Minibinder mutations at the surface of a cohesin domain

The binder covered a patch of beta strands and adjoining loops on its target, a cohesin domain-containing protein. This surface mixed aliphatic side chains with small and polar ones, along with several charged groups. Every structure and every effect on binding described here came from computation, with nothing measured at the bench.

Target sequence: MAIRKRKESADLTVNPGSDVILNITIGNAQIGASVVRFDKDPAALSKGEIRNLRLGTAADLKGKTLKVTTNVLDTNSLTNGIVVTYAISACNPSVLLYQDEVKTDGDIMSFLLDFNFK

Starting binder, 89 residues: DITKQEMRSVLELMRKKRPGLLSEKQVQQVRRAIENQEEAAKGMTPKQVADILYKAVKVAKAQGVSPGLLFKIIQFFLSLLMFAQMAEQ

In silico complex, binder last:
Amino acid sequence: MAIRKRKESADLTVNPGSDVILNITIGNAQIGASVVRFDKDPAALSKGEIRNLRLGTAADLKGKTLKVTTNVLDTNSLTNGIVVTYAISACNPSVLLYQDEVKTDGDIMSFLLDFNFK
Amino acid sequence: DITKQEMRSVLELMRKKRPGLLSEKQVQQVRRAIENQEEAAKGMTPKQVADILYKAVKVAKAQGVSPGLLFKIIQFFLSLLMFAQMAEQ
């Protein structure tokens, strides 16, 4: 059993006038969990399955970094590919997709992401 | 989210169906994690958590637990793994 780690960063422009909503989807019938927090806040905003998580408005988010860690267990014997989709409403880009591959069933993929709101 | 009682039951199932699969140290690590994952993770490496997760999944599958319970078990240990990764950094 191995843990593959990957650090990524993305810059997001927030559209005025709308709330930013985060959804995290684990593809390939695999199982994952995430922790979502602002870099300056020691407490997590949310953890586990991230569905319809309200991050705030453009004014709230400008200049902030959201730290998202997603761990995915390769539970699908038909593929070792890992796909995680981050849907971030009212942002550009509004969808971020990260793909990678682990070697064997039971391996874990960890995405350690910084989302920088501009 | 899995309840503390559900996770205690999972631990008991593992100990009953596969005695010795978890070391006594691993049993205590899981017991502490059931009560407080963030604190328990400070005393664990990510690899230690992954090993326990692998063992828990093997037993759960062999015992035919419901897909819903299996999902909850995996989520529990992936969350613990995240805290262990945070504590390392």
């Amino acid at each position: 059993m191995a843990i593959r780690k990957r650090k990524e960063s993305a810059d997001l422009t927030v559209n005025p006038g709308s709330d930013v909503i985060l959804n995290i989807t684990i593809g390939n019938a695999q199982i994952g969990a995430s922790v979502v927090r602002f870099d300056k806040d020691p407490a997590a905003l949310s953890k586990g399955e991230i569905r319809n998580l309200r991050l705030g408005t453009a004014a709230d988010l400008k200049g902030k970094t959201l730290k998202v860690t997603t761990n995915v267990l390769d539970t699908n014997s038909l593929t070792n590919g890992i796909v995680v989709t981050y849907a971030i409403s009212a942002c550009n880009p509004s969808v971020l997709l990260y793909q990678d591959e682990v070697k064997t069933d039971g391996d874990i993929m960890s995405f350690l992401l910084d989302f920088n709101f501009k | 989210d899995i309840t503390k009682q559900e996770m205690r039951s999972v631990l008991e199932l593992m100990r009953k169906k596969r005695p010795g699969l978890l070391s006594e140290k691993q049993v205590q690590q899981v017991r502490r994690a059931i009560e407080n994952q963030e604190e328990a993770a400070k005393g664990m490496t990510p690899k230690q958590v992954a090993d326990i997760l692998y063992k828990a999944v093997k037993v759960a599958k062999a015992q035919g637990v419901s897909p819903g319970l299996l999902f909850k078990i995996i989520q529990f240990f992936l969350s613990l793994l995240m805290f262990a990764q945070m504590a390392e950094q």

Helix 5 of the starting binder made most of the contacts. Its F71, I74, L78, L81 and M82 lay against the target, while Q75 and Q85 formed hydrogen bonds. Helix 4 contributed A50, L53 and Y54. Each mutant was made from the current lead, initially this design, and compared with it.

The double mutant Y54I and L78Q ranked lower. Binder Y54 had rested on target M1, while L78 had covered target G32, N71 and L73 and hydrogen-bonded to N71 through its backbone. The mutant could not be placed reliably. Burying a polar amide in place of leucine may have been costly, but the mutations were not separated.

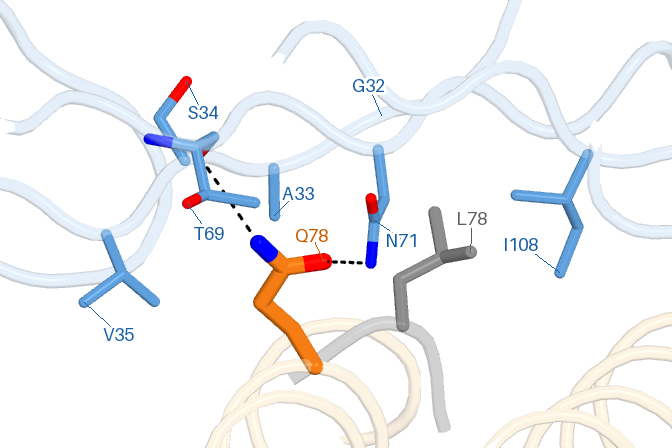
L78Q, with the old side chain gray, the new one orange, and target residues including G32, V35 and N71 blue. Throughout, dashed lines are the polar contacts of just the one model drawn; the text follows the consensus of the predictions, so the two can differ.

L78S with L81T was computed to be unfavorable. Binder L81 had sat against target I3, N71 and I108, one helical turn from L78. No dependable binding mode emerged, plausibly because small hydroxyl side chains could not replace a continuous nonpolar ridge.

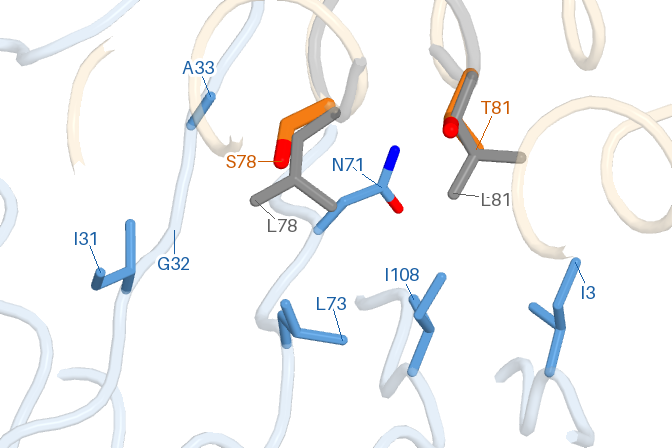
L78S and L81T laid onto the earlier design's pose, near target I3, N71, L73 and I108.

Predicted affinity also fell with L78V alone, and the binder's position became uncertain. Valine kept the nonpolar character, so the site apparently needed more than that: perhaps leucine's longer reach, or its greater ease in a helix.

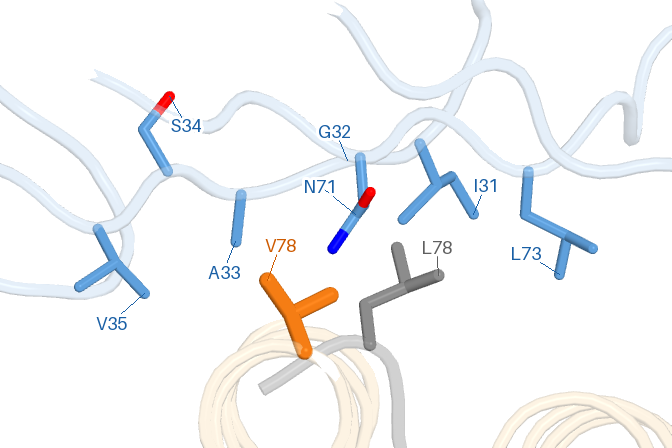
L78V beside target G32, N71 and L73.

D51L with I74Y underperformed in silico. Binder D51 had only grazed target M1, whereas I74 had nestled against target I31 and L73. A bulky phenol at that aliphatic site seemed the likelier problem, though there was no trustworthy complex to inspect.

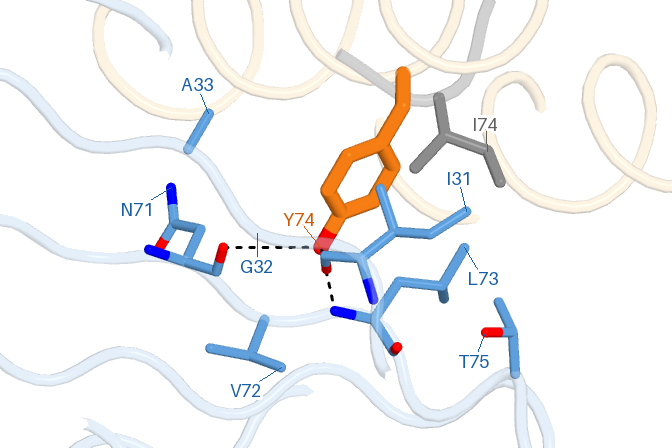
I74Y near target I31, L73 and T75.

Pairing I74F with F83H gave a predicted loss, again without a settled orientation. Binder F83 had scarcely reached target K47. Suspicion therefore returned to an aromatic ring at binder position 74, although neither ring was tested alone.

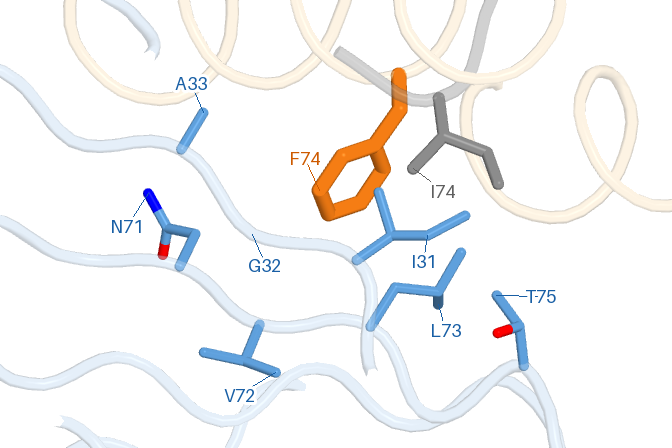
I74F with target I31, G32 and L73.

Q75Y left the ranking about unchanged. The binder's glutamine had hydrogen-bonded to the backbone of target G32; tyrosine instead leaned on target A33 and G48, while binder M82 lost contact with target A33, S34 and N71. Gains and losses may have cancelled, and the starting design remained the current lead.

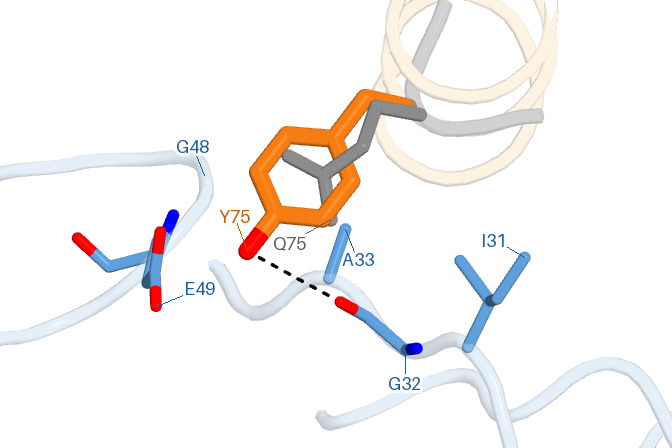
Q75Y beside target G32, A33 and G48.

Y54S with F71K ranked higher and became the current lead. Binder F71 had lain against target I31 and E49. Lysine kept the I31 contact and added a salt bridge to E49, its hydrocarbon stem and charged tip suiting that mixed site. Serine retained little of the tyrosine's contact with target M1, so the salt bridge was the more plausible, though unisolated, cause.

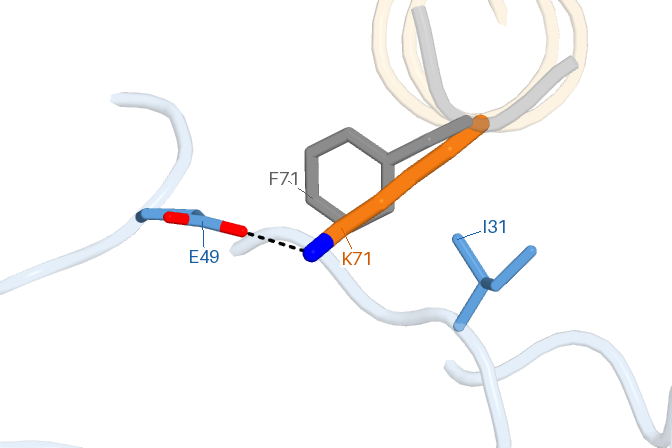
F71K with target I31 and E49.

Predicted affinity rose with Q37P and M86W, and both were carried forward. Binder M86 had merely brushed target V35 and R37; tryptophan packed against both and against target T69, to which it also hydrogen-bonded. Proline, in helix 3, gave up a hydrogen bond to target K47. The broad indole may have outweighed that loss, though a contribution from proline could not be excluded.

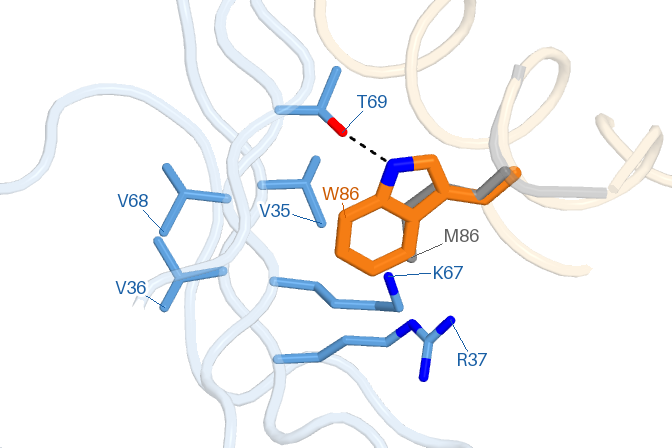
M86W near target V35, R37 and T69.

Q75V was computed to be roughly neutral and was not kept. In the current lead, binder Q75 touched target A33 and hydrogen-bonded to E49 and the G32 backbone. Valine made only glancing contacts, suggesting that those bonds did little more than repay the cost of taking polar groups out of water.

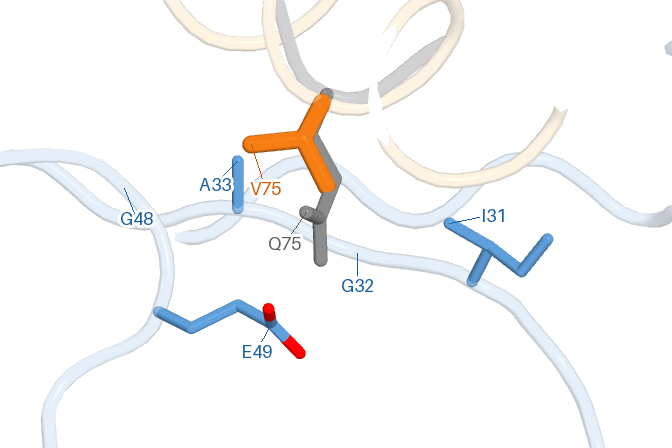
Q75V beside target G32, A33 and E49.

F83N with Q85K produced a large predicted loss. Binder Q85 had hydrogen-bonded to target N71 and S110, but lysine found no steady partner, and binder W86 lost its bond to target T69. Asparagine replaced the phenylalanine's packing on target K47 with a hydrogen bond, and binder E38 gained a salt bridge to the same lysine. These new polar contacts evidently did not compensate.

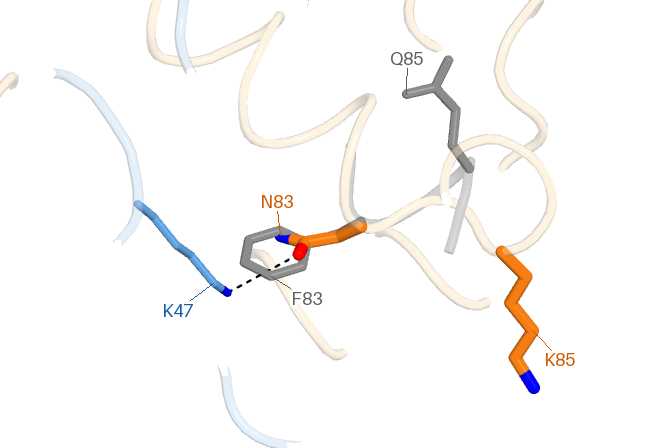
Q85K and F83N with target K47, the old binder laid onto the new pose.

The E38L and Q85R mutant ranked lower. Neither residue at binder position 38 engaged the target steadily. Arginine kept a hydrogen bond to target S110 and reached L112, but lost the N71 bond and pressed against target K5, where like charges probably repelled. Binder W86 also came away from target T69.

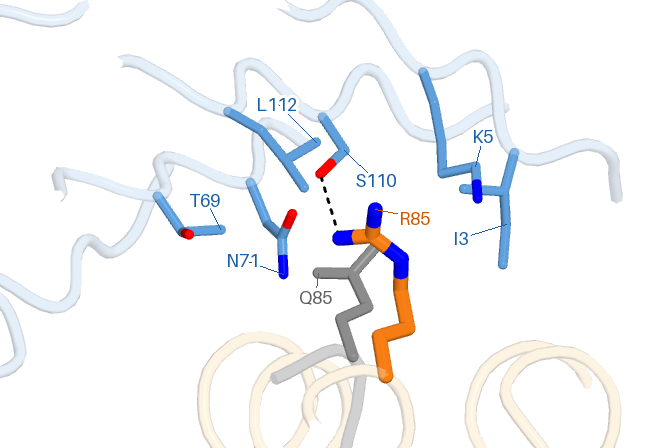
Q85R among target K5, N71, S110 and L112.

I74L with Q75S was computed to be strongly unfavorable, and no credible docked arrangement remained. Since binder position 75 had tolerated other residues, the altered branching at 74, against target I31 and L73, was the stronger suspect. Serine may still have contributed.

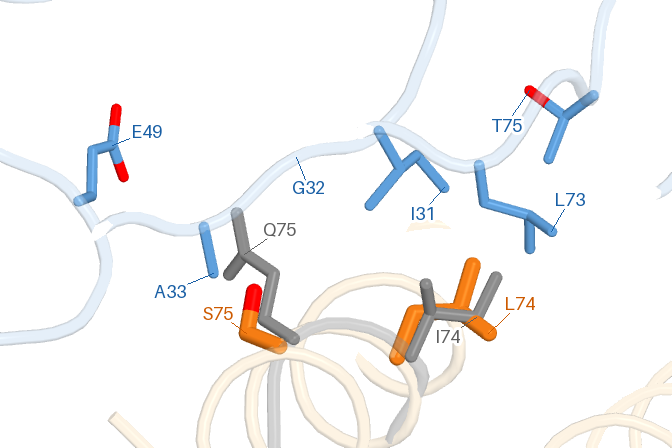
I74L and Q75S near target I31, G32, E49 and L73.

On its own, Q85L lowered predicted affinity. Leucine touched target K5, and binder L53 gained contact with target M1, but the hydrogen bonds to target N71 and S110 were gone. This argued that the glutamine's amide itself mattered.

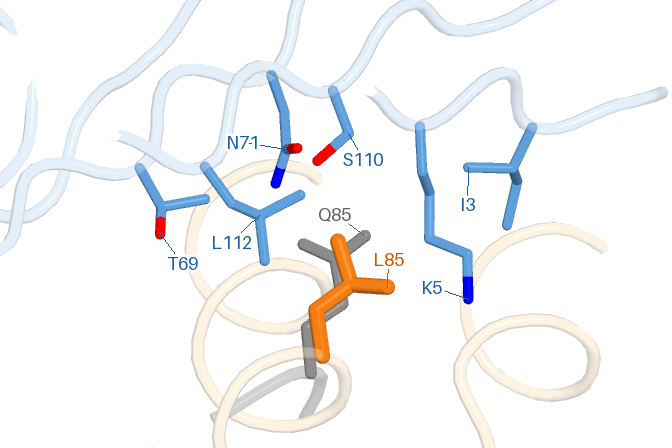
Q85L with target K5, N71 and S110.

L78S alone ranked far below the current lead. The leucine had spanned target G32, N71, L73 and I108, and without it the binder had no well-defined placement. Serine was presumably too short and too polar to cover that patch.

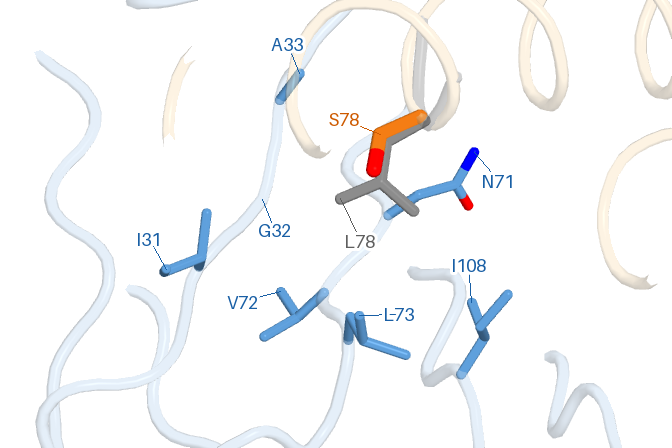
L78S among target G32, N71, L73 and I108.

Combining I74L and L78Y made predicted affinity fall sharply. Both original side chains had met target L73, so reshaping them together may have spoiled a close fit. The modelled complex was too uncertain to show how.

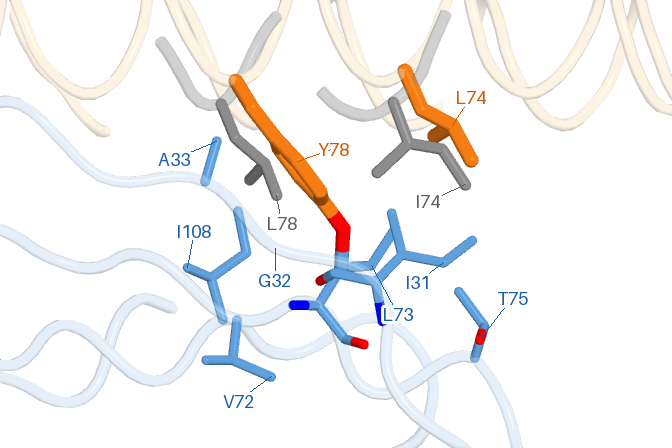
L78Y and I74L near target I31, L73 and I108.

E38K with S79D underperformed in silico. Binder position 38 still had no lasting contact, and position 79 still only skimmed target A33, so local contacts did not explain the result. Elsewhere, binder W86 gained target A44, but L78 lost target L73 and its backbone bond to N71, and L81 lost target I3, hinting at a shifted helix.

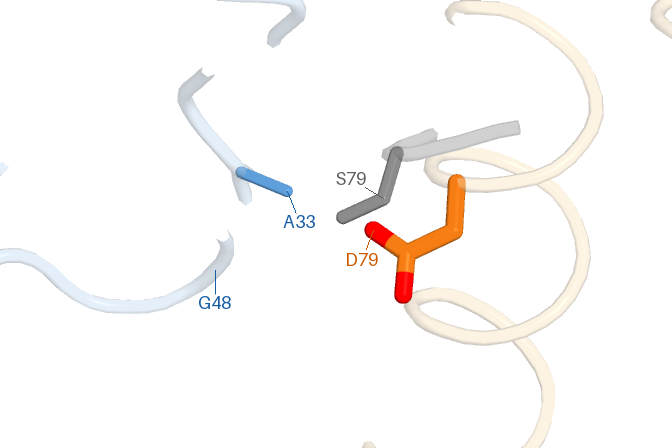
S79D beside target A33 and G48.

M82A brought a large predicted gain and became the current lead. Methionine had contacted target A33, S34, V35, T69 and N71, of which alanine kept only V35 and T69. Meanwhile binder E38 reached target A43 and hydrogen-bonded to the A44 backbone, and binder L53 met target M1. The methionine had probably acted as a wedge, and removing it may have let the binder settle.

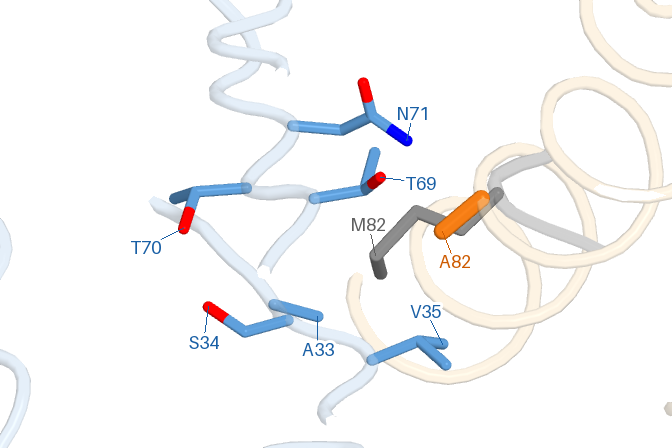
M82A over target A33, V35, T69 and N71.

A82L was computed to be highly unfavorable. Leucine touched everything the methionine had, plus target T70, but binder E38 exchanged target A43 and A44 for a salt bridge to K47. Binder Q75 lost target A33, while L78 gained target I31. Bulk here again seemed to disturb the seating of the binder, however extensive its own contacts.

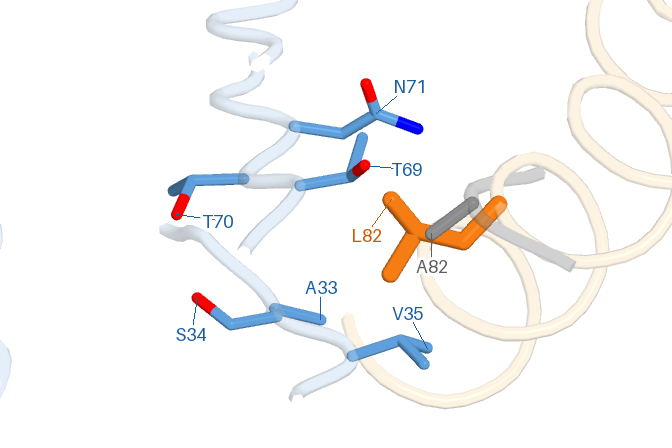
A82L over target S34, V35, T69 and T70.

P46L with Q75Y ranked lower. Binder position 46 stayed at the fringe near target I3, while tyrosine packed in the glutamine's place without its hydrogen bonds to target G32 and E49. Binder K71 lost its salt bridge to E49, and E38 left target A43 and A44. New contacts from binder A50 to target M1 and from binder E88 to target K5 apparently fell short. Q75Y had been neutral earlier, so either the changed background or the loss of proline could have been responsible.

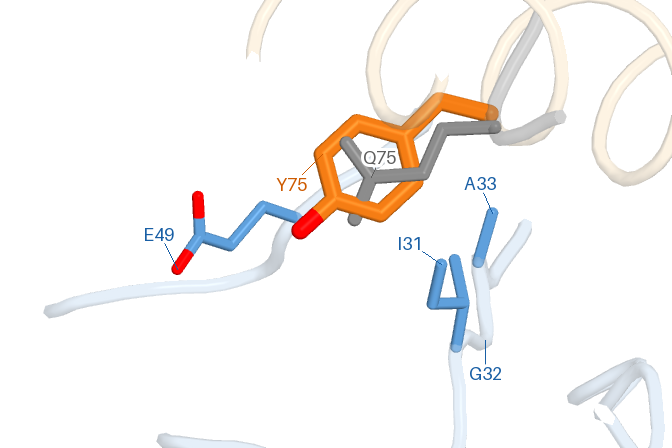
Q75Y with target I31, G32, A33 and E49.

The best design overall was the M82A mutant, which also carried Q37P, Y54S, F71K and M86W. Its predicted affinity was far above that of the start, and its interface was modelled with confidence.

Final binder: DITKQEMRSVLELMRKKRPGLLSEKQVQQVRRAIENPEEAAKGMTPKQVADILSKAVKVAKAQGVSPGLLKKIIQFFLSLLAFAQWAEQ

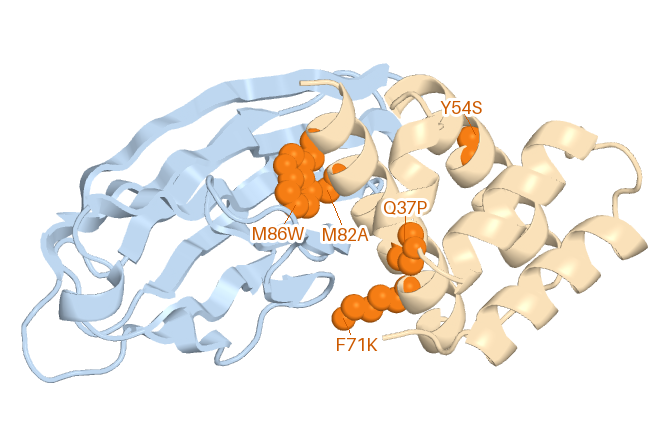
The whole final complex, with the target pale blue, the binder pale orange and the side chains that differ from the start as orange spheres.

Against this target, the predictions favored a helix with a closely fitted aliphatic face: binder I74 against target I31 and L73, L78 across target G32, N71 and L73, and L81 against target I3 and I108. The evidence was firmest for leucine at 78, since the other two were changed only in pairs. Next to this ridge, they strongly favored a small alanine at binder position 82, facing target V35 and T69.

Around that core, the predictions favored a neutral glutamine at binder position 85 to bond with target N71 and S110. Paired mutations also supported lysine at 71 beside target E49 and tryptophan at 86 over target V35 and R37, while position 75 tolerated the single changes tried. The choices to avoid were shorter or polar residues at 78, bulk at 82, positive or purely nonpolar side chains at 85, and probably aromatic rings or altered branching at 74.